The target is a DUF4825 domain-containing protein from Eubacteriales.

Target sequence: MRKIYVMAVLAVMMILSSSGCNTQQMPPEKPQDFAFILKYGIGAHNELNTIEGTFTKDLILAGTTTIPLELSNDELNKIYNEMCKINITLYPEEYKPDNDSVVQRWVTPCETYELWITYNGKQQQIVWIDSSLSEKTEAKNLRNLINLITSTIESKEEVKKLPDPKGGYL

Starting minibinder sequence: QLLPNFSERFGGKVRVRYEYRINDKPFEGYVDLDPEDLDEFLEDLLDFVFPLHPPNSRLRIEVEEIN

Co-folded model of the target and the binder:
């Protein structure tokens, strides 16, 4: 029993240390194939797709609207650097930071995030329903990255011209 | 948003602390429940808090096993 637990812990530690240093880490300079898709908002209905160069805005009762939207290279560099800074590769596909907490918190409505990333031939997906409003450092860091992306989207004149949502949550 | 399935997470009695806001007015309380009653309680509480769907409605739940 304890020998099995020790082997499992050592295997996890070795996977993180042996494979992560050179092949799993993001390169310090943004590779040519860097791209991402971010879904966000209540129900993750807003979408920035940097592969297709589109932004979809959730209008709630009025449905959705999609426009062409491109980020500049400087904006993509800033986002890539933030992903490196927070060690985005360490986030699991289903991110549940408070799943093992003694007190289980649930808040509604809440933000839902889905982030899909490609870089240097690798792919990663992170799905996070932020219903616990986690105060863990890793959750705050991921929220800060998402805020960088969404504030960049909201700075665009073509986004500012889109209709306000109808019937909204607060 | 979909209601979480909290009954699968707990094996013993739970304390459900709740806080809700209707038009920015706060209300709070707690109840001690067996875990099999938890999902129905949360659904009833959701239906109570959001029947008018006012723009400032919010529900916060904290659930913890009690000895």
């Amino acid at each position: 029993m304890r020998k099995i637990y020790v082997m499992a812990v050592l295997a996890v530690m070795m996977i993180l240390s042996s494979s992560g240093c050179n092949t799993q880490q993001m390169p310090p300079e943004k590779p040519q194939d860097f791209a991402f898709i971010l879904k966000y908002g209540i129900g993750a209905h807003n979408e920035l797709n940097t592969i297709e160069g589109t932004f979809t805005k959730d209008l709630i009762l009025a449905g959705t609207t999609t426009i062409p939207l491109e980020l500049s290279n400087d904006e993509l560099n800033k986002i890539y650097n933030e992903m490196c800074k927070i060690n985005i590769t360490l986030y699991p596909e289903e991110y549940k930071p408070d799943n093992d907490s003694v007190v289980q918190r649930w808040v509604t409505p809440c933000e839902t995030y889905e982030l899909w990333i490609t870089y240097n031939g690798k792919q990663q997906q992170i799905v996070w329903i932020d219903s616990s409003l986690s105060e863990k450092t890793e959750a705050k860091n991921l929220r800060n990255l998402i805020n960088l992306i969404t504030s960049t989207i909201e700075s665009k004149e073509e986004v500012k011209k889109l209709p306000d949502p109808k019937g909204g949550y607060l | 948003q979909l209601l979480p399935n909290f009954s699968e997470r707990f094996g013993g009695k739970v304390r459900v602390r709740y806080e809700y806001r209707i038009n920015d007015k706060p209300f709070e309380g707690y109840v001690d429940l067996d875990p099999e009653d938890l999902d129905e309680f949360l659904e009833d509480l959701l239906d109570f808090v959001f029947p008018l769907h006012p723009p400032n409605s919010r529900l916060r739940i904290e659930v913890e096993e009690i000895n």

All structures and binding effects here are computed predictions that would need testing in the lab.

## Step 1: F6Y, F50H, L59F

What do F6Y, F50H and L59F do to the starting binder? Its Phe6 rests against the target's Trp106, while its Phe50 and Leu59 touch the target's Thr108, with Leu59 also making a backbone hydrogen bond there.

The variant ranks far lower and is dropped. It has no reliable bound structure, so its contacts can't show which mutation is responsible.

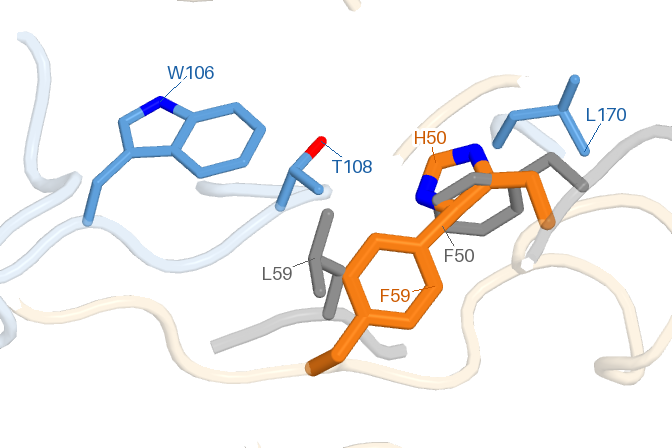
L59F and F50H near the target's Trp106, Thr108 and Leu170, with old side chains in gray, new ones in orange and target residues in blue. These views use one predicted model apiece and draw its polar contacts as dashes; only those that persist from model to model count as bonds in the text.

## Step 2: L3Q, L46M, I61F

How does the binder respond to L3Q, L46M and I61F? Leu3 in its opening loop, Leu46 in its helix and Ile61 in its third strand all touch the target's Trp106.

Together, the mutations are predicted to impair binding, and the starting design stays. The variant's placement is uncertain, but a polar glutamine or a bulky phenylalanine may disturb the hydrophobic cluster around the tryptophan.

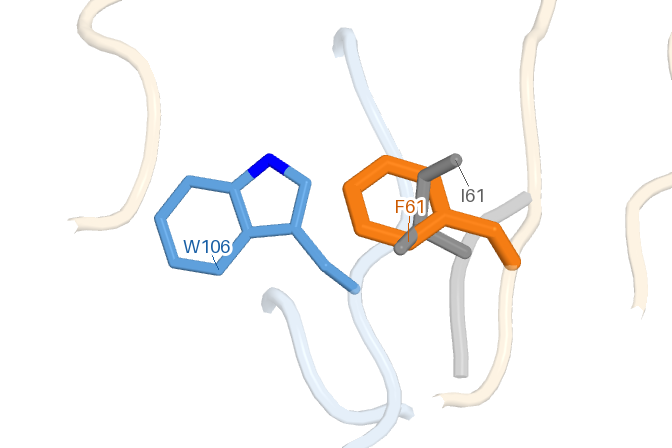
I61F beside the target's Trp106.

## Step 3: I61V

What happens with I61V alone? The binder's Ile61 meets the target's Trp106 through both side-chain packing and a backbone hydrogen bond.

This mutation is predicted to improve binding, giving a new best design so far. Val61 keeps both interactions, and the binder's Phe6 now lies against the target's Gln104. Valine retains the branching that suits a strand while being one carbon smaller, which may let the neighboring residues settle more comfortably.

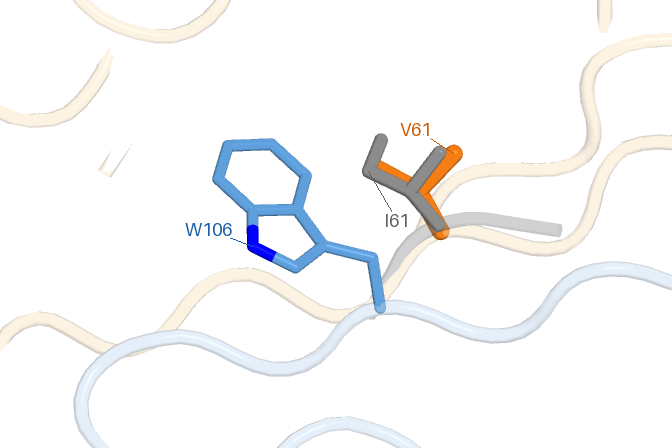
I61V next to the target's Trp106.

## Step 4: L59E, V61K, E64L

How does the third strand take L59E, V61K and E64L? The binder's Leu59 and Val61 pair with the backbone of the target's Thr108 and Trp106, respectively, and its Glu64 touches the target's Val103.

The combination is expected to hurt badly and is discarded. No dependable complex emerges, though burying charges where hydrophobic side chains used to sit is a plausible cost.

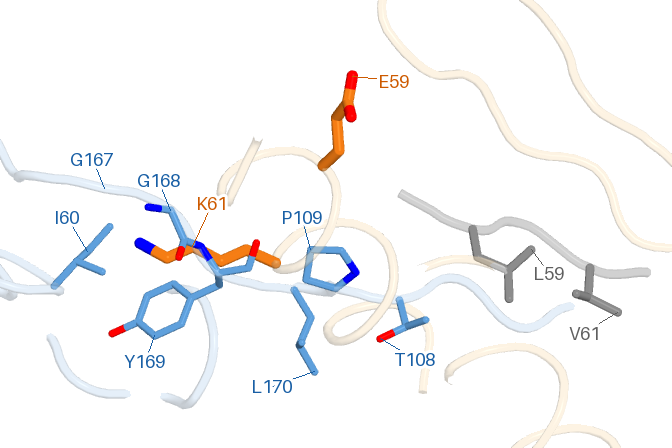
L59E and V61K, overlaid on the earlier design's pose, with target residues including Thr108, Pro109 and Leu170.

## Step 5: F6H, V61L, E62L

What about F6H, V61L and E62L? The binder's Phe6 and Val61 touch the target's Gln104 and Trp106, respectively. Its Glu62 lies against the target's Val103 and forms a salt bridge with Arg105.

This set ranks far below the best design so far. The model can't place it reliably, so the cause is unclear, although leucine has no charge with which to continue the salt bridge.

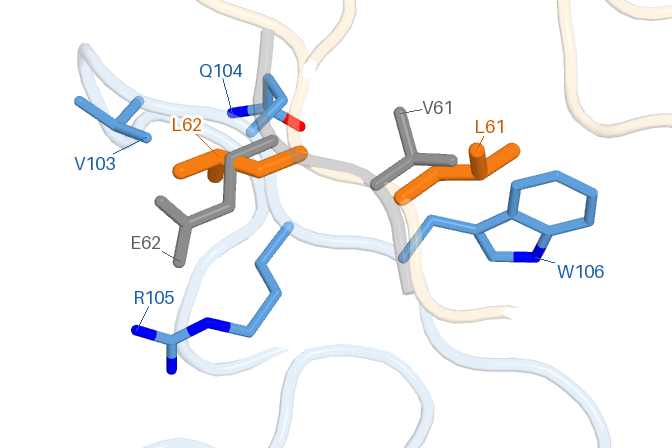
V61L and E62L, overlaid on the earlier design's pose, along the target's Val103 to Trp106.

## Step 6: R9I, H53I, L59I

What follows from the isoleucine mutations R9I, H53I and L59I? The binder's Arg9 hydrogen-bonds to the target's Asn99 and Gln104, His53 grazes the target's Leu170, and Leu59 sits against the target's Thr108.

Predicted binding weakens, so none is kept. Ile9 still touches Gln104 but loses the hydrogen bonds, Ile53 has no lasting contact, and Ile59 keeps only its backbone bond. These losses may outweigh new contacts from the binder's Asn56 to the target's Gly168 and Tyr169.

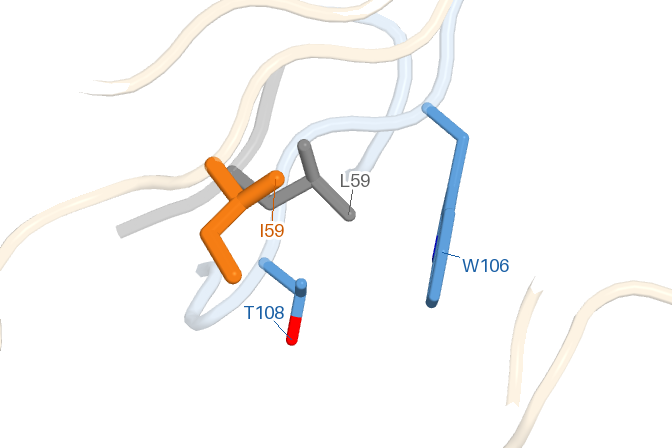
L59I near the target's Trp106 and Thr108.

## Step 7: Q1E, L46Y, L59R

Where do Q1E, L46Y and L59R leave the design? The binder's Gln1 brushes the target's Thr108, which Leu59 holds more closely, and its Leu46 leans on the target's Trp106.

They leave it ranked much lower, without a trustworthy bound structure, and are set aside. As in step 4, a charge replaces the hydrophobic Leu59, but neither step tests that change alone.

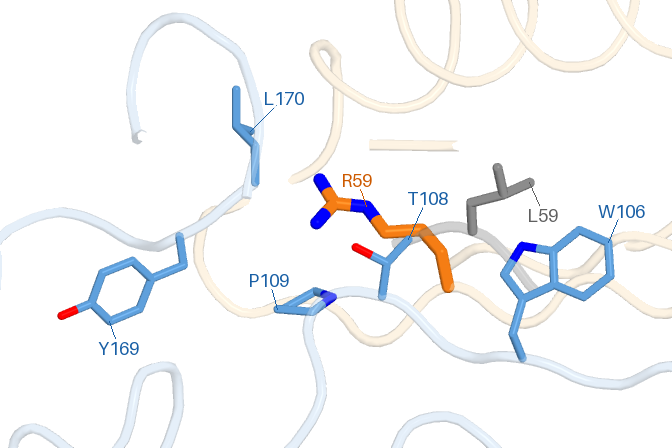
L59R among the target's Trp106, Thr108, Pro109, Tyr169 and Leu170.

## Step 8: F6A

What does F6A do by itself? In the best design so far, the ring of Phe6 rests on the target's Gln104.

Removing it is expected to hurt, so Phe6 stays. Ala6 makes no consistent contact, although the binder's Leu2 now reaches the target's Trp106. With the surrounding loop as it stands, a methyl group probably leaves too much space unfilled.

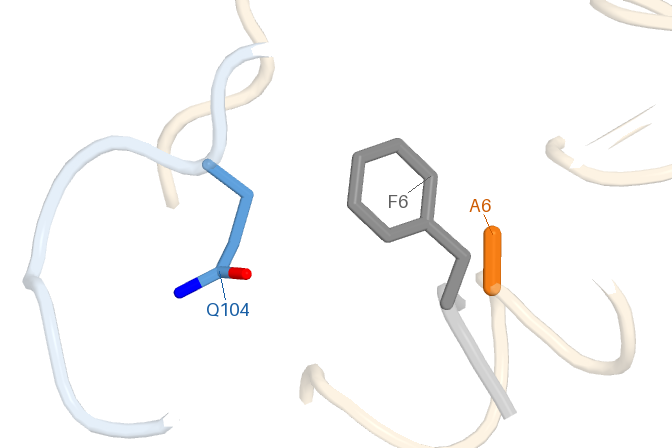
F6A beside the target's Gln104.

## Step 9: L46Y, F50I, R60Y

How do L46Y, F50I and R60Y fare together? The binder's Leu46 touches the target's Trp106, and Phe50 spans the target's Thr108 and Leu170. Its Arg60 lies against the target's Val107 and Arg105, bringing positive charges close together.

The variant ranks lower and is not kept. Tyr46 shifts to Thr108, Ile50 retains only Leu170, and Tyr60 touches Arg105 but loses Val107. The binder's Leu59 gains contact with Trp106. Any relief from charge repulsion may be outweighed by the altered packing.

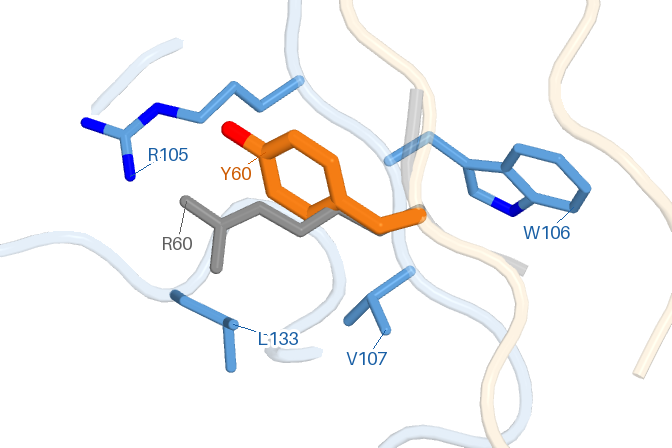
R60Y with the target's Arg105, Trp106, Val107 and Leu133.

## Step 10: L3P, F50R, R60V

What is the effect of L3P, F50R and R60V? The binder's Leu3 sits on the target's Trp106, Phe50 on the target's Thr108 and Leu170, and Arg60 on the target's Arg105 and Val107.

The trio is expected to help, and all three carry forward. Pro3 keeps Trp106, Arg50 keeps Leu170 and Val60 keeps Val107, though the binder's Arg9 loses its hydrogen bonds to the target's Asn99. Valine removes the like-charge pairing while preserving the Val107 contact that tyrosine lost. That could explain the gain, but the other mutations may contribute.

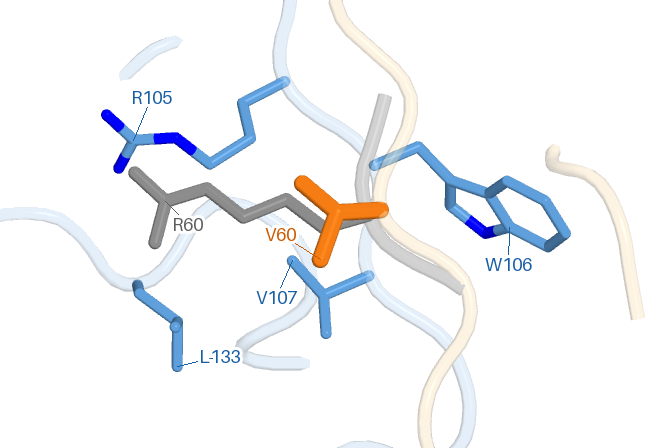
R60V with the target's Arg105, Trp106, Val107 and Leu133.

## Step 11: Q1S, F6A, R9Y

What happens when the opening loop takes Q1S, F6A and R9Y? The binder's Gln1 skims the target's Trp106 and Thr108. Its Phe6 and Arg9 both touch the target's Gln104, with Arg9 adding a hydrogen bond.

The result ranks higher and becomes the best design so far. Ser1 makes a backbone hydrogen bond to Thr108, Ala6 touches Trp106, and Tyr9 lies against Gln104 and Trp106 while hydrogen-bonding to the target's Asn99. The binder's Leu2 reaches Thr108, and its Val63 takes over from Val61 in packing against Trp106.

F6A alone ranks lower in step 8, so context matters. Perhaps the ring of Tyr9 makes up for the one removed at position 6.

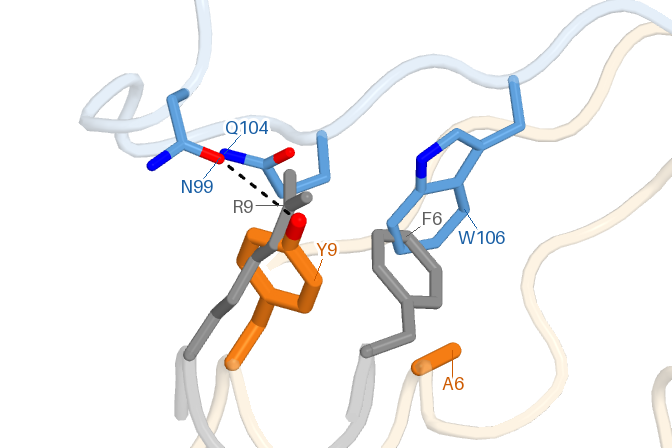
R9Y and F6A near the target's Asn99, Gln104 and Trp106.

## Step 12: N5T, P26I, D34K

Do N5T, P26I and D34K make a difference? Asn5 and Asp34 sit in binder loops and Pro26 in its second strand, all without persistent target contact.

They are predicted to impair binding and are left behind. The replacements make no steady contact either, so the interface offers no explanation.

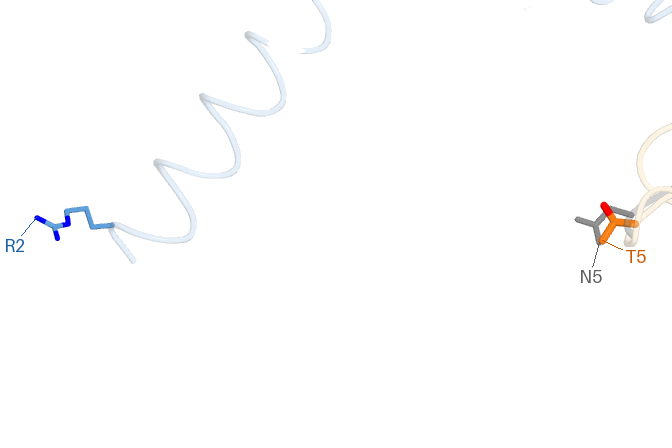
N5T with the target's Arg2.

## Step 13: Y30E

What does Y30E change? Tyr30 belongs to the binder's second strand and has no regular partner on the target.

Predicted binding is about the same, and the mutation is not adopted. Glu30 also stays off the interface. A hydrogen bond appears between the binder's His53 and the backbone of the target's Tyr169, with no evident benefit.

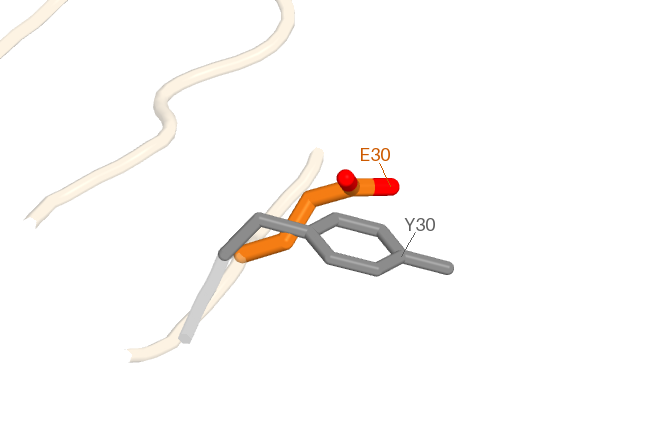
Y30E, with no target residue close enough to show.

## Step 14: R21T, P26I, H53A

How do R21T, P26I and H53A play out? Arg21 and Pro26, in the binder's first and second strands, make no steady target contact, while its loop residue His53 rests on the target's Leu170.

This set is predicted to improve binding and is carried forward. Thr21 and Ile26 remain off the interface, and Ala53 only grazes Leu170. However, the binder's Pro55 now nestles against the target's Gly168 and forms backbone hydrogen bonds with Tyr169 and Leu170. The binder's Leu2 and Glu62 lose contact with the target's Trp106 and Val103, respectively.

A smaller residue at 53 may let the loop approach the target's tail, though H53A is not tested alone.

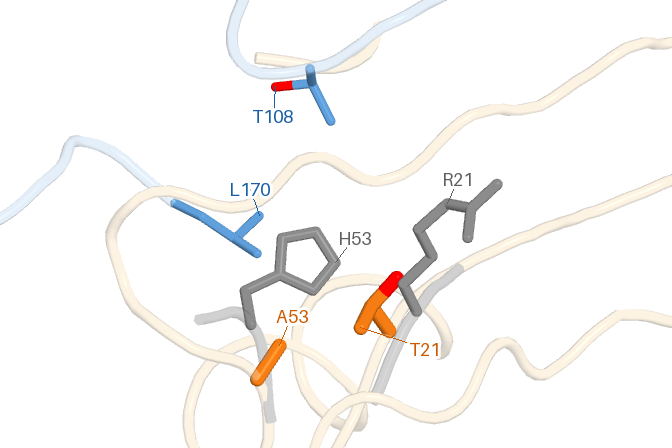
H53A and R21T, with the target's Thr108 and Leu170.

## Step 15: F10L, L46V, R58K

What comes of F10L, L46V and R58K? The binder's Phe10 touches the target's Gln104, and Leu46 now only brushes the target's Thr108 and Leu170. Its Arg58 lies along the target's Val107 and Pro109, hydrogen-bonds to the Pro109 backbone and forms a salt bridge with Glu111.

The variant ranks below the best design so far. Val46 reaches the target's Trp106, but Leu10 loses Gln104, and Lys58 keeps only the packing. Despite some gains along the third strand, the binder's Leu2, Ala6 and Tyr9 also lose contacts. Lysine preserves the charge but may lack the reach and hydrogen-bonding geometry of arginine.

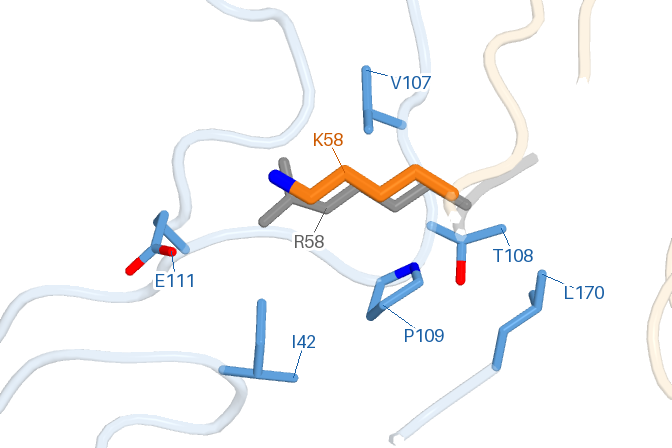
R58K with target residues including Val107, Pro109 and Glu111.

## Step 16: P3K, F10L, E62G

How does the design handle P3K, F10L and E62G? The binder's Pro3 and Phe10 contact the target's Trp106 and Gln104, respectively, and its Glu62 makes the salt bridge to the target's Arg105.

Predicted binding falls sharply, and the set is rejected. Lys3 still touches Trp106, joined by the binder's Pro4 and Val61, but Leu10 again loses Gln104, and the same Leu2, Ala6 and Tyr9 contacts disappear. Gly62 gives up the salt bridge, and its flexibility may also loosen the strand.

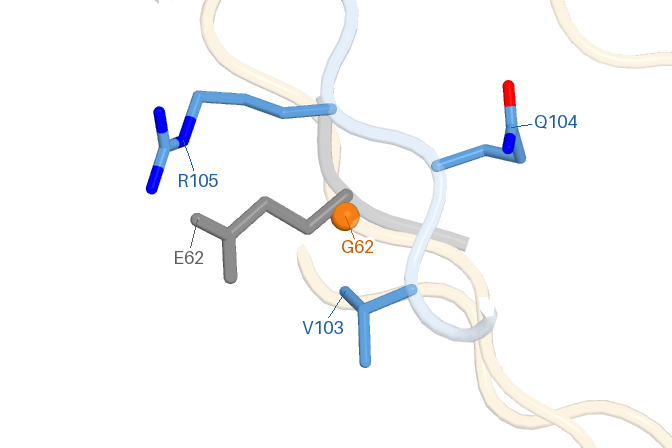
E62G beside the target's Val103, Gln104 and Arg105.

## Step 17: S57Q

What does S57Q do on its own? Ser57, in the loop before the binder's third strand, makes only glancing contact with the target's Pro109 and Leu170.

It is expected to hurt greatly, so serine stays. Gln57 merely brushes the target's Thr108, Pro109, Tyr169 and Leu170, while the binder's Pro55 loses its backbone bonds to Tyr169 and Leu170. The longer side chain probably pushes the loop out of line with the target's tail.

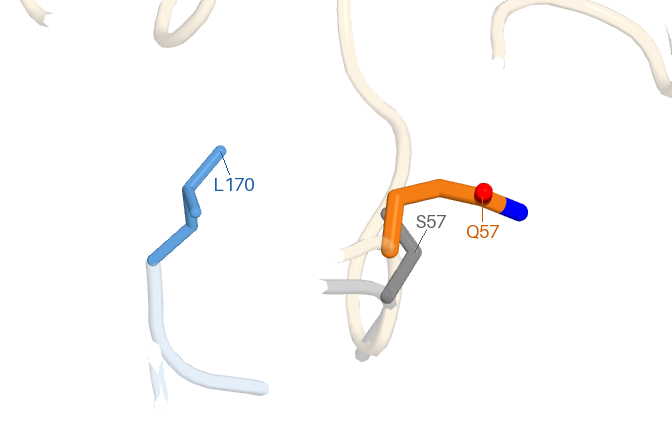
S57Q near the target's Leu170.

## The final design

The design from step 14 is the best overall, ranking far above the start with a confidently predicted interface. It carries Q1S, L3P, F6A, R9Y, R21T, P26I, F50R, H53A, R60V and I61V.

Final sequence: SLPPNASEYFGGKVRVRYEYTINDKIFEGYVDLDPEDLDEFLEDLLDFVRPLAPPNSRLVVEVEEIN

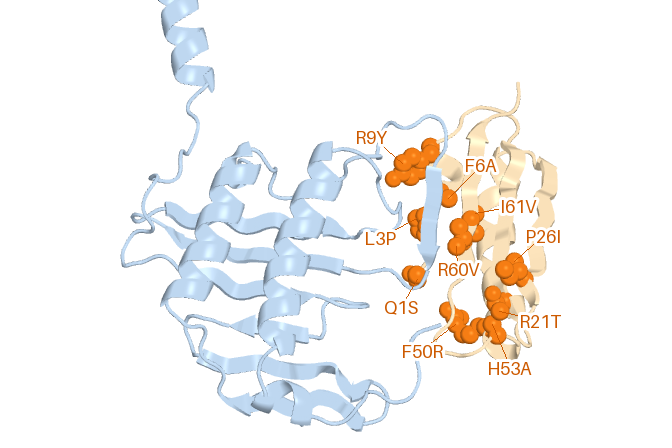
The final complex, with the target in pale blue, the binder in pale orange and side chains that differ from the start as orange spheres.

## What this target wants

The predictions favor a binder strand whose Leu59, Val61 and Val63 pair with the backbone of the target's Thr108, Trp106 and Gln104. Modest hydrophobic side chains suit this strand, including Val60 against the target's Val107, though only I61V shows a gain in isolation. Complementary charges flank them, with the binder's Arg58 and Glu62 facing the target's Glu111 and Arg105.

In the binder's opening loop, the favored combination has compact Pro3 and Ala6 with aromatic Tyr9 and Phe10 around the target's Trp106 and Gln104. At the target's tail, the binder's Arg50 and Pro55 make the contacts, apparently helped by small residues at 53 and 57.

The predictions argue against glutamine at binder position 57, and against trimming Phe6 without other changes. More tentatively, since these mutations come in groups, they disfavor charged or aromatic residues at 59 and 61, replacing Phe10 with leucine, and giving up either salt bridge.